The most distinctive residue of this site was the methionine at the very start of the target chain, a flexible, hydrophobic side chain that met the binder's framework, CDR2 and CDR3 at once. The target was a DUF3253 domain-containing protein from Pseudomonadota, and the binder was a nanobody (VHH). All structures and outcomes here were computed, and none was measured.

Target sequence: MSSPIQDIILSQLAALPEGKSIDPMNVAKAMQPERWQQILGHVRTNAIELARDGKVVILRHNKPVNPEKFRGVYRIRLRMEGDPTSFEETAGEDQIGGDED

Starting nanobody: DVQLVESGGGLVQPGGSLRLSCAASGFTFPPYVEGWFRQAPGKEREFIGAIIVVVDKTYYAISERGRFTISRDNSKNTLYLQMNSLRPEDTAVYYCAANELYVPHVDSRGSYDYWGQGTLVTVSS

Computed backbone of the complex, before any changes:
Amino acid sequence: MSSPIQDIILSQLAALPEGKSIDPMNVAKAMQPERWQQILGHVRTNAIELARDGKVVILRHNKPVNPEKFRGVYRIRLRMEGDPTSFEETAGEDQIGGDED
Amino acid sequence: DVQLVESGGGLVQPGGSLRLSCAASGFTFPPYVEGWFRQAPGKEREFIGAIIVVVDKTYYAISERGRFTISRDNSKNTLYLQMNSLRPEDTAVYYCAANELYVPHVDSRGSYDYWGQGTLVTVSS
């Protein structure tokens, strides 16, 4: 039996043009509009599972990040050619331009 | 205050069809999931299928092999199970169930807090 949240993530992505991302808040709201905030953690877990399976990438600031170590606002997109297949262990939760300051 | 009431059970010949209903009341907001289970004499309660209510997406046990269809009338808060091509092994008490919050495994009876009293379906010549 497939996960209902994963099915909704993939369905929302399939309804968009290739390369577009979705907001996990909209996944949660689609599942239960009146209780969506209580579902957000489950959406995150399921997005990570899909990323582990190579089906999606987790984006922060429009850049793929380590699905095992990220914090804060993120988006979800279907994996595309050229996306990273591994991430540096020293990058922490969110390695997006932080050393450039 | 939550109440689930099944109806529509009865005696039917092999190859026949039957539609079960489950009327729900007492939920403040639509539940996350509603499901159908059945229990044959001497067996454990088994999953038939479920619907994720708001997104109207259904999931079925492989064992029913496409003979059963779940639908819902949202205006009446009523869940349906359409059963076709019935066989004697479909004889069981059929239960509807519901859970207010997200659960990861909709095919587990332990995921459901609310249960109806059941309706008996007998498939016999």

Residues are numbered sequentially along each chain, with no antibody scheme. At the start, binder Phe47, Tyr59, Val106 and Asp107 gathered around that methionine, target Met1. CDR2 also covered target Pro4, Asp7, Ile8, Ala30 and Pro33, while CDR1 lay against Met31, Gln32 and Glu34. CDR3 reached target Ile5, Gln32, Arg35, Ile39 and His42. Each variant was built on the best design so far, called the baseline, and compared with it.

## Variant 1: K57R

K57R in CDR2 made predicted binding stronger. The lysine had rested against target Asp7, whereas the arginine lay along Ile8 and hydrogen-bonded to Ser11. Its longer reach and broad set of hydrogen-bond donors probably suited this partly polar helix face, and it kept a positive charge near the aspartate. Arg57 entered the baseline.

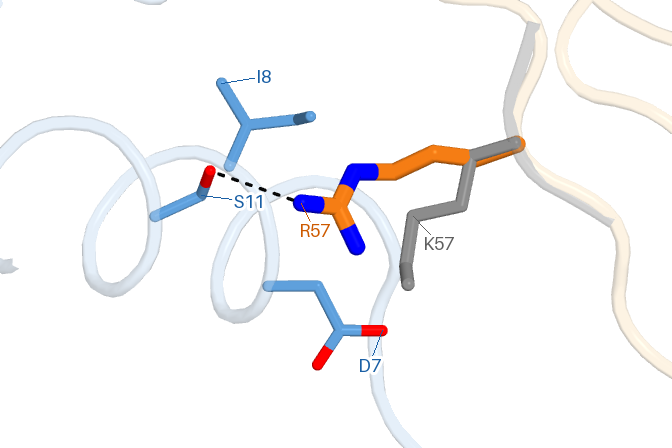
K57R is shown with the old side chain in gray, the new one in orange, and target Asp7, Ile8 and Ser11 in blue. Here and below, any dashes link polar atoms that lie close in one sampled model; a bond that most other predictions lack is treated as absent in the text.

## Variant 2: V54G and L101P

With V54G in CDR2 and L101P in CDR3, the nanobody was more likely to bind, by the model, and both changes were kept. Binder Val54 had touched target Pro33, while the glycine only grazed Ala30 and Met31. Binder Leu101 had leaned on target Arg35; the proline instead met Gln38 and made a backbone hydrogen bond to Gln32.

Other contacts shifted too. Binder Glu100 gave up its own backbone bond to Gln32 and settled against Arg35, and binder Arg57 traded Ile8 and Ser11 for a salt bridge with target Asp7. Proline may have stiffened CDR3 in a useful shape, but neither change was tested alone.

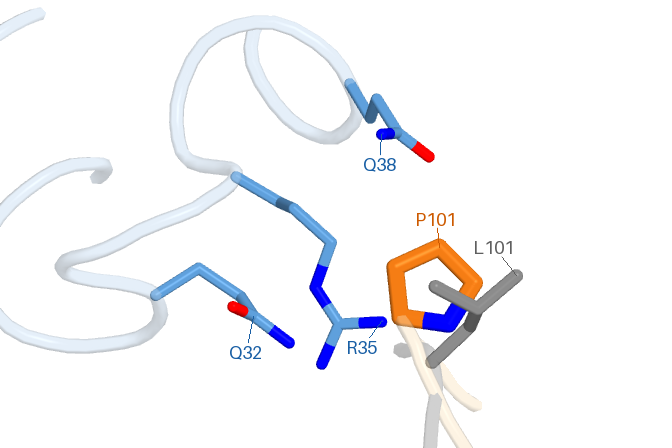
L101P is shown beside target Gln32, Arg35 and Gln38.

## Variant 3: Y59A and E100D

Pairing Y59A in CDR2 with E100D in CDR3 left predicted binding far weaker, so the baseline stood. Binder Tyr59 had covered target Met1, Pro4 and Asp7 and hydrogen-bonded to the aspartate, while Glu100 had formed a salt bridge with target Arg35. The variant could not be placed reliably. Alanine removed both ring and hydroxyl, and aspartate kept the charge on a shorter arm, so either could have contributed.

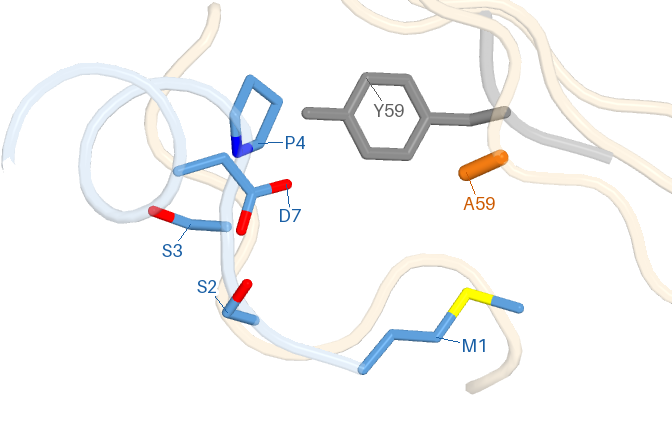
Y59A is shown with target Met1, Ser2, Ser3, Pro4 and Asp7.

## Variant 4: Y32R

On its own, Y32R in CDR1 made the design much less likely to bind, by the model, and it was dropped. The tyrosine had lain against target Met31, and no dependable complex emerged with arginine. Aromatic rings pair well with methionine, so a flexible, charged side chain was probably a poor substitute at this hydrophobic spot.

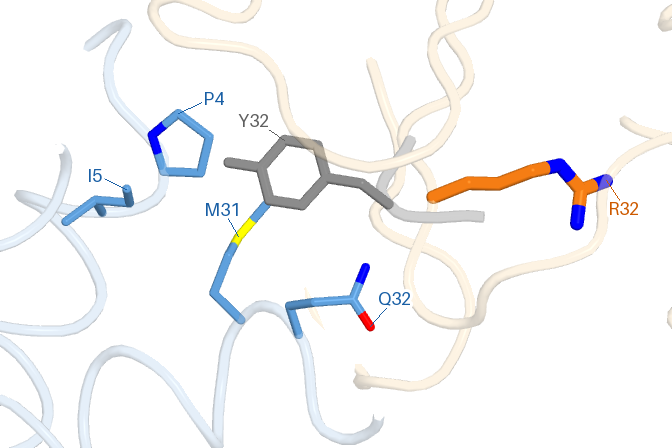
Y32R appears alongside target Pro4, Ile5, Met31 and Gln32.

## Variant 5: E100F and Y102S

Predicted binding was far weaker after the CDR3 changes E100F and Y102S, and neither was kept. Binder Glu100 had paired with target Arg35, and Tyr102 had spanned target Ile5, Ile39 and His42. The new contacts were uncertain, but phenylalanine could not form the salt bridge, and serine was presumably too small to cover the isoleucines.

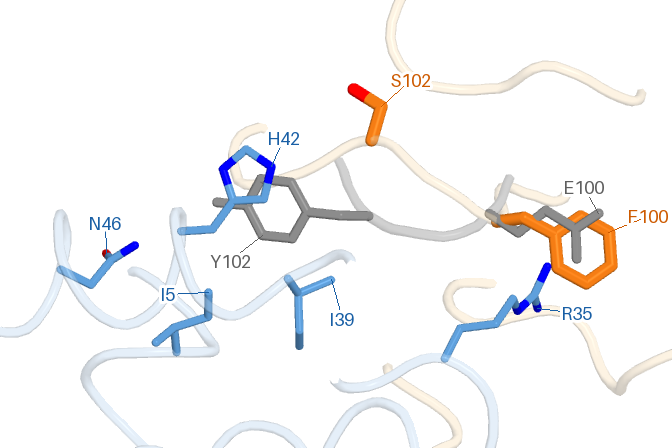
Y102S and E100F are laid onto the earlier design's pose, with target Ile5, Arg35, Ile39, His42 and Asn46.

## Variant 6: F29H

The single CDR1 change F29H gave much weaker predicted binding and was discarded. Binder Phe29 had rested on target Glu34, and the histidine variant had no trustworthy placement. A polar ring might look attractive beside an acid, but the phenylalanine may have been using the glutamate's carbon stem or supporting its own loop. That contact alone did not explain so large a loss.

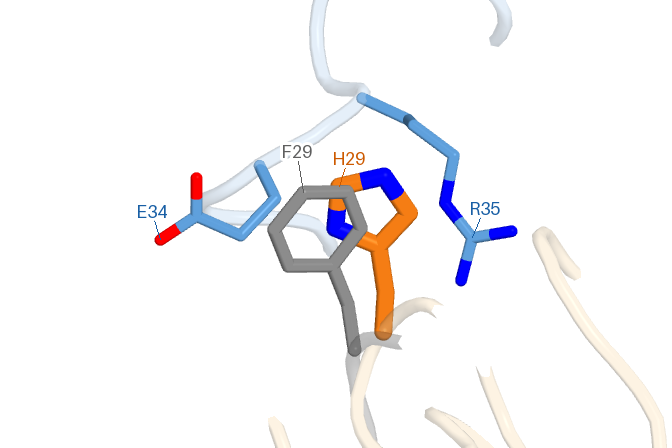
F29H is overlaid on the earlier design's pose near target Glu34 and Arg35.

## Variant 7: Y32I and Y102H

Y32I in CDR1 together with Y102H in CDR3 made binding far less likely, by the model, and the baseline kept both tyrosines. Tyr32 had contacted target Met31, and Tyr102 the patch of Ile5, Ile39 and His42. With no reliable structure for the variant, a plausible reading was that branched isoleucine and the smaller, more polar histidine failed to reproduce those broad aromatic surfaces.

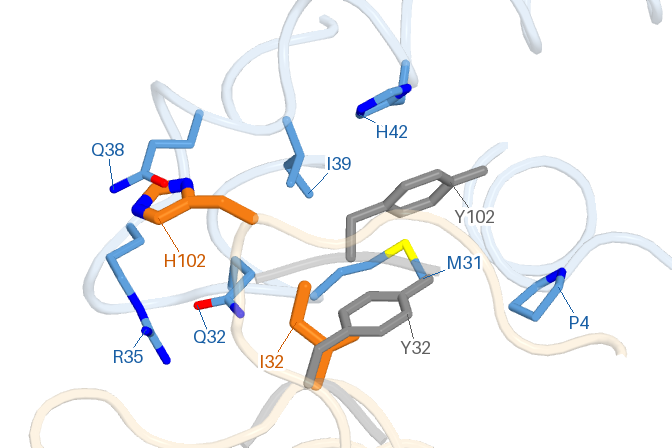
Y102H and Y32I are laid onto the earlier design's pose, with target residues including Met31, Gln32, Ile39 and His42.

## Variant 8: F29K and Y59E

Combining F29K in CDR1 with Y59E in CDR2 weakened predicted binding sharply, and both were set aside. The original rings had met target Glu34 and the Met1, Pro4 and Asp7 surface, respectively, and the variant's binding geometry was unresolved. Lysine could in principle have paired with Glu34, but glutamate at binder position 59 would have brought a like charge toward Asp7 while removing the cover over Pro4.

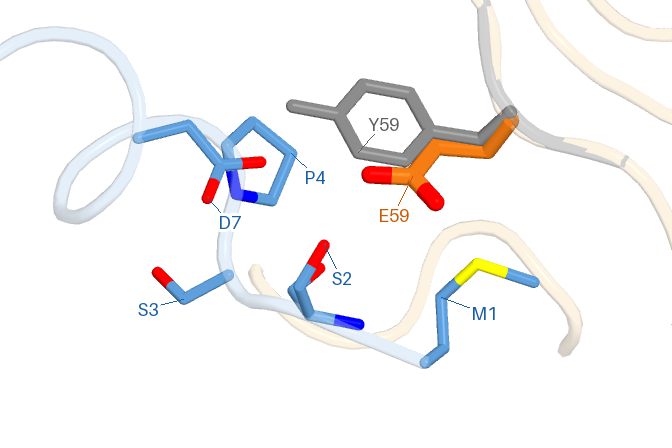
Y59E is superimposed on the earlier design's pose beside target Met1, Ser2, Ser3, Pro4 and Asp7.

## Variant 9: V55T and Y102L

The variant carrying V55T in CDR2 and Y102L in CDR3 was much less likely to bind, by the model, and went no further. Binder Val55 had sat among target Ile8, Ala30 and Met31, and Tyr102 against Ile5, Ile39 and His42. No convincing arrangement was found afterward. Threonine may have put a hydroxyl in nonpolar surroundings, and leucine, though hydrophobic, lacked the tyrosine's length and flat face.

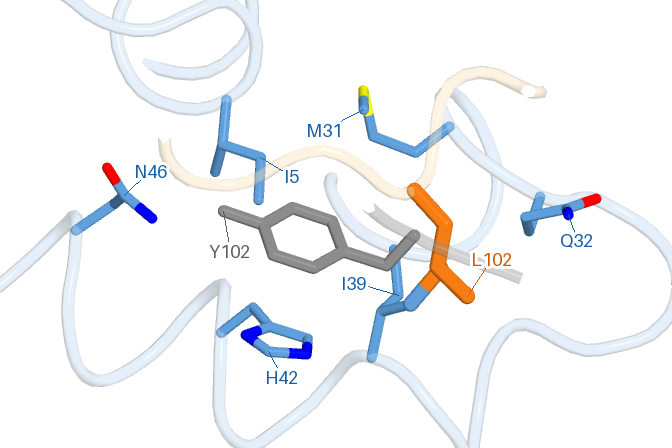
Y102L is shown with target Ile5, Met31, Gln32, Ile39, His42 and Asn46.

## Variant 10: I52Y and P101R

I52Y in CDR2 and P101R in CDR3 produced far weaker predicted binding, leaving the baseline unchanged. Binder Ile52 had touched target Pro4, while Pro101 had bonded through its backbone to target Gln32 and contacted Gln38. The model could not settle on a complex. Tyrosine may have been too bulky beside Pro4, and arginine may have loosened the loop or been repelled by target Arg35.

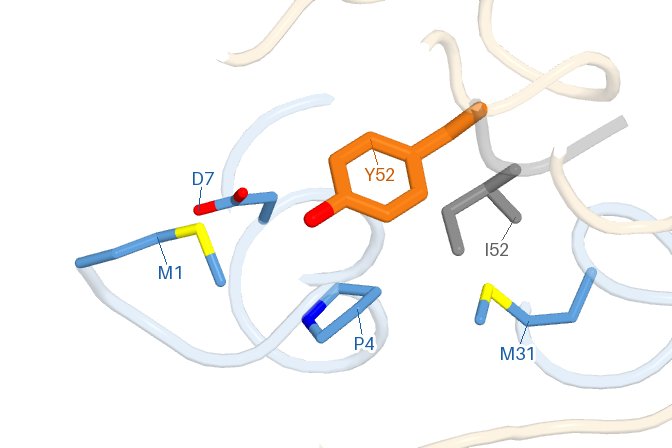
I52Y appears with target Met1, Pro4, Asp7 and Met31.

## Variant 11: F29Y and P101H

With F29Y in CDR1 and P101H in CDR3, predicted binding was much weaker, and the pair was not retained. It was unclear what became of binder Phe29's contact with target Glu34, or Pro101's with Gln32 and Gln38. Tyrosine added only a hydroxyl and histidine removed proline's backbone constraint, but the subtler change could not be assumed harmless.

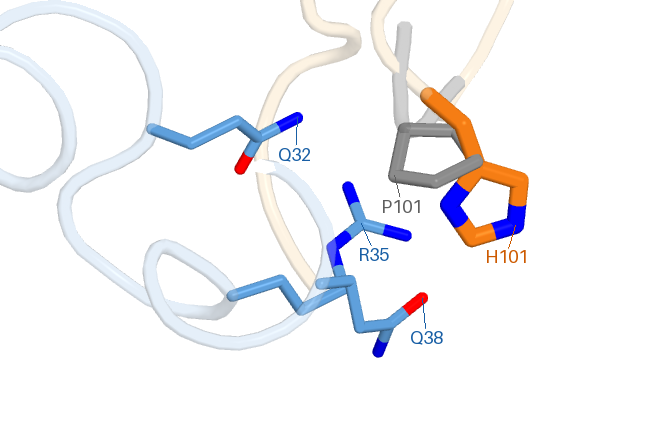
P101H is laid onto the earlier design's pose next to target Gln32, Arg35 and Gln38.

## Variant 12: G54S and D56G

The CDR2 changes G54S and D56G strengthened predicted binding, and both joined the baseline. Where glycine had only brushed target Ala30 and Met31, Ser54 hydrogen-bonded to their backbone and nestled against Met31 and Pro33. A small hydroxyl plausibly suited this helix end, where backbone groups tend to lack partners.

Binder position 56 had no steady target contact before or after, although glycine could have helped the loop turn, so the credit could not be divided. The gain came despite binder Val55 losing target Met31 and Pro101 losing Gln38.

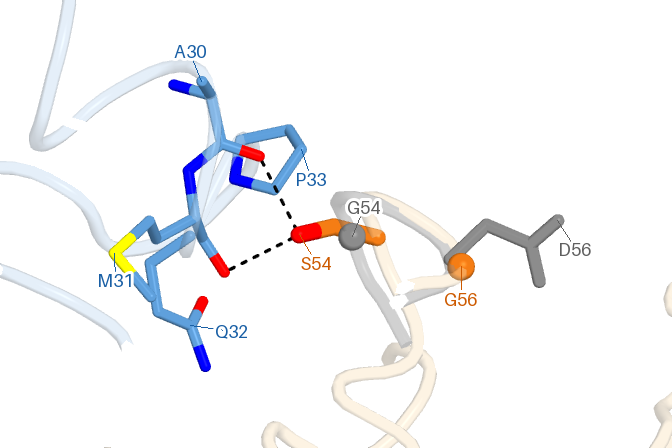
G54S and D56G are shown with target Ala30, Met31, Gln32 and Pro33.

## Variant 13: F29S and Y32F

After F29S and Y32F in CDR1, the nanobody was far less likely to bind, by the model, so neither was adopted. Ser29 still touched target Glu34 and Phe32 still touched Met31, so the contacts did not explain the drop. A smaller surface at binder position 29, or the missing hydroxyl at 32, may have mattered.

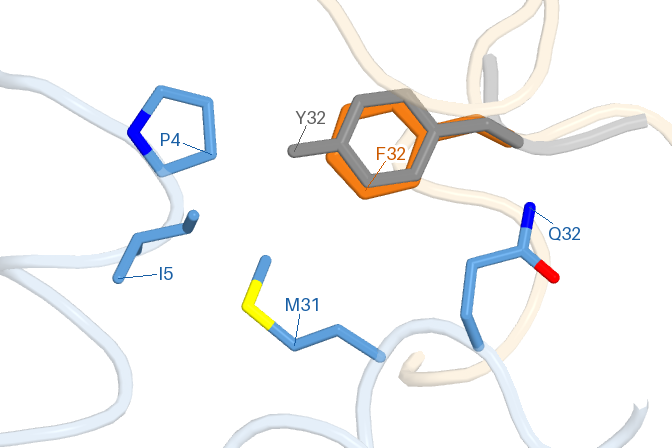
Y32F is shown beside target Pro4, Ile5, Met31 and Gln32.

## Variant 14: V55I and R57N

Predicted binding was weaker with V55I and R57N in CDR2, and the baseline held. Ile55 kept the valine's contact with target Ile8 but lost Ala30. Asn57 only skimmed target Asp7 and Ile8, where arginine had formed a salt bridge with Asp7. Losing that charge pair was a likely cost, though a poorer fit of the larger isoleucine could have added to it.

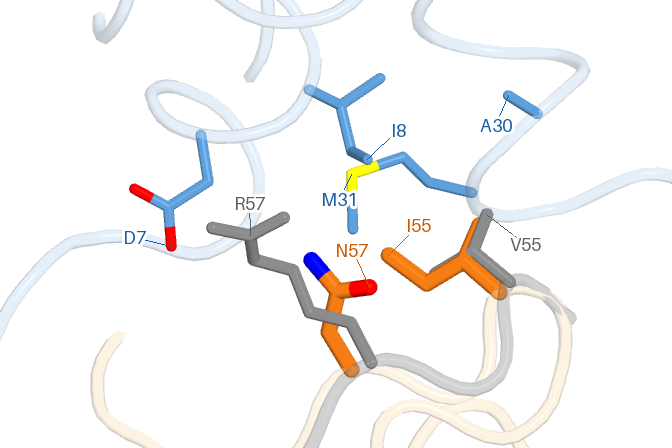
V55I and R57N appear with target Asp7, Ile8, Ala30 and Met31.

## Variant 15: S54D and Y102V

S54D in CDR2 plus Y102V in CDR3 made predicted binding far weaker, and both were rejected. The variant yielded no credible complex. Aspartate could not donate hydrogen bonds to the backbone of target Ala30 and Met31 as serine could, and valine was probably too short to span target Ile5, Ile39 and His42 as tyrosine had.

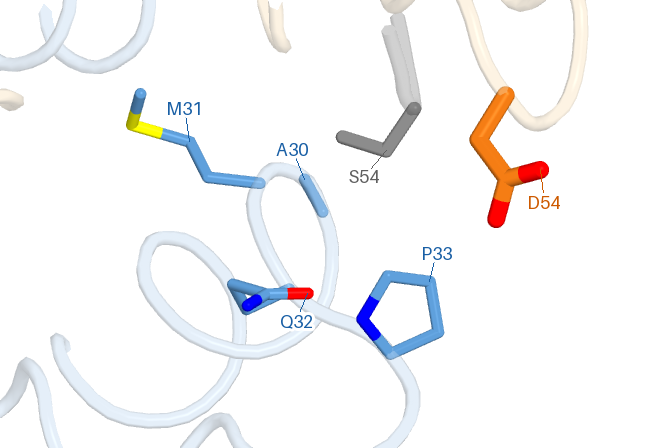
S54D is shown against target Ala30, Met31, Gln32 and Pro33.

## Variant 16: P30R and Y32F

P30R and Y32F in CDR1 left the design less likely to bind, by the model, and were not carried forward. Binder position 30 made only glancing contact with target Arg35 either way, Phe32 stayed on Met31, and binder Phe29 gained a contact with Arg35. The contacts offered no clear cause; lost proline rigidity or the missing hydroxyl were possibilities. The loss was smaller than when Y32F accompanied F29S, which suggested that the serine had added to that earlier drop.

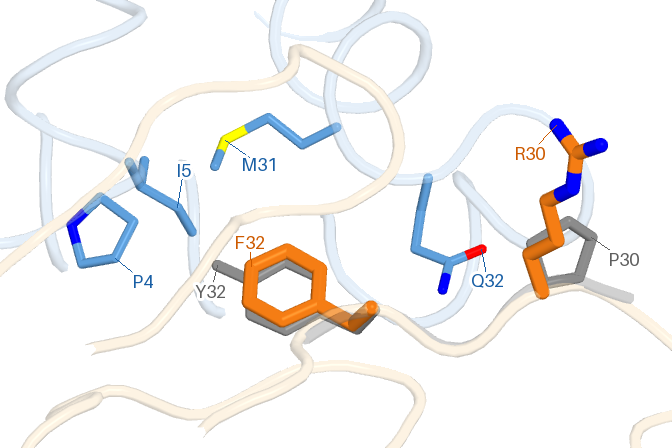
Y32F and P30R are shown with target Pro4, Ile5, Met31 and Gln32.

## The resulting design and the target's preferences

The best design overall was variant 12, with far stronger predicted binding than the start. It carried V54S (by way of glycine), D56G, K57R and L101P.

Final nanobody: DVQLVESGGGLVQPGGSLRLSCAASGFTFPPYVEGWFRQAPGKEREFIGAIIVSVGRTYYAISERGRFTISRDNSKNTLYLQMNSLRPEDTAVYYCAANEPYVPHVDSRGSYDYWGQGTLVTVSS

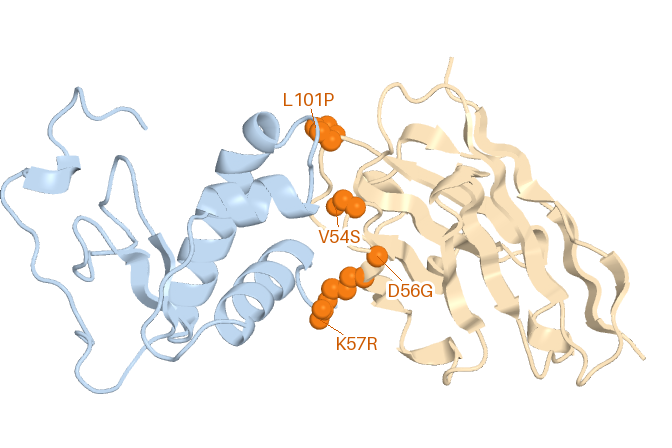
The whole final complex is shown with the target in pale blue, the binder in pale orange, and side chains that differ from the start as orange spheres.

The predictions favored aromatic side chains across the interface: binder Phe29 on target Glu34, Tyr32 on Met31, Tyr59 over Met1, Pro4 and Asp7, and Tyr102 across Ile5, Ile39 and His42. Single changes supported this at positions 29 and 32, while the evidence at 59 and 102 came only from pairs. Binder Phe47, Val106 and Asp107 also contacted target Met1 but were never varied.

Around those rings, the model preferred long, complementary charges, with binder Arg57 facing target Asp7 and Glu100 facing Arg35. It also favored designs with compact hydrophobic residues at binder positions 52 and 55, a small hydrogen-bond donor at 54 alongside glycine at 56, and proline at 101. The things to avoid, by these predictions, were shrinking the aromatics or swapping them for charged residues, shortening or neutralizing the salt-bridge partners, and adding bulk beside target Pro4.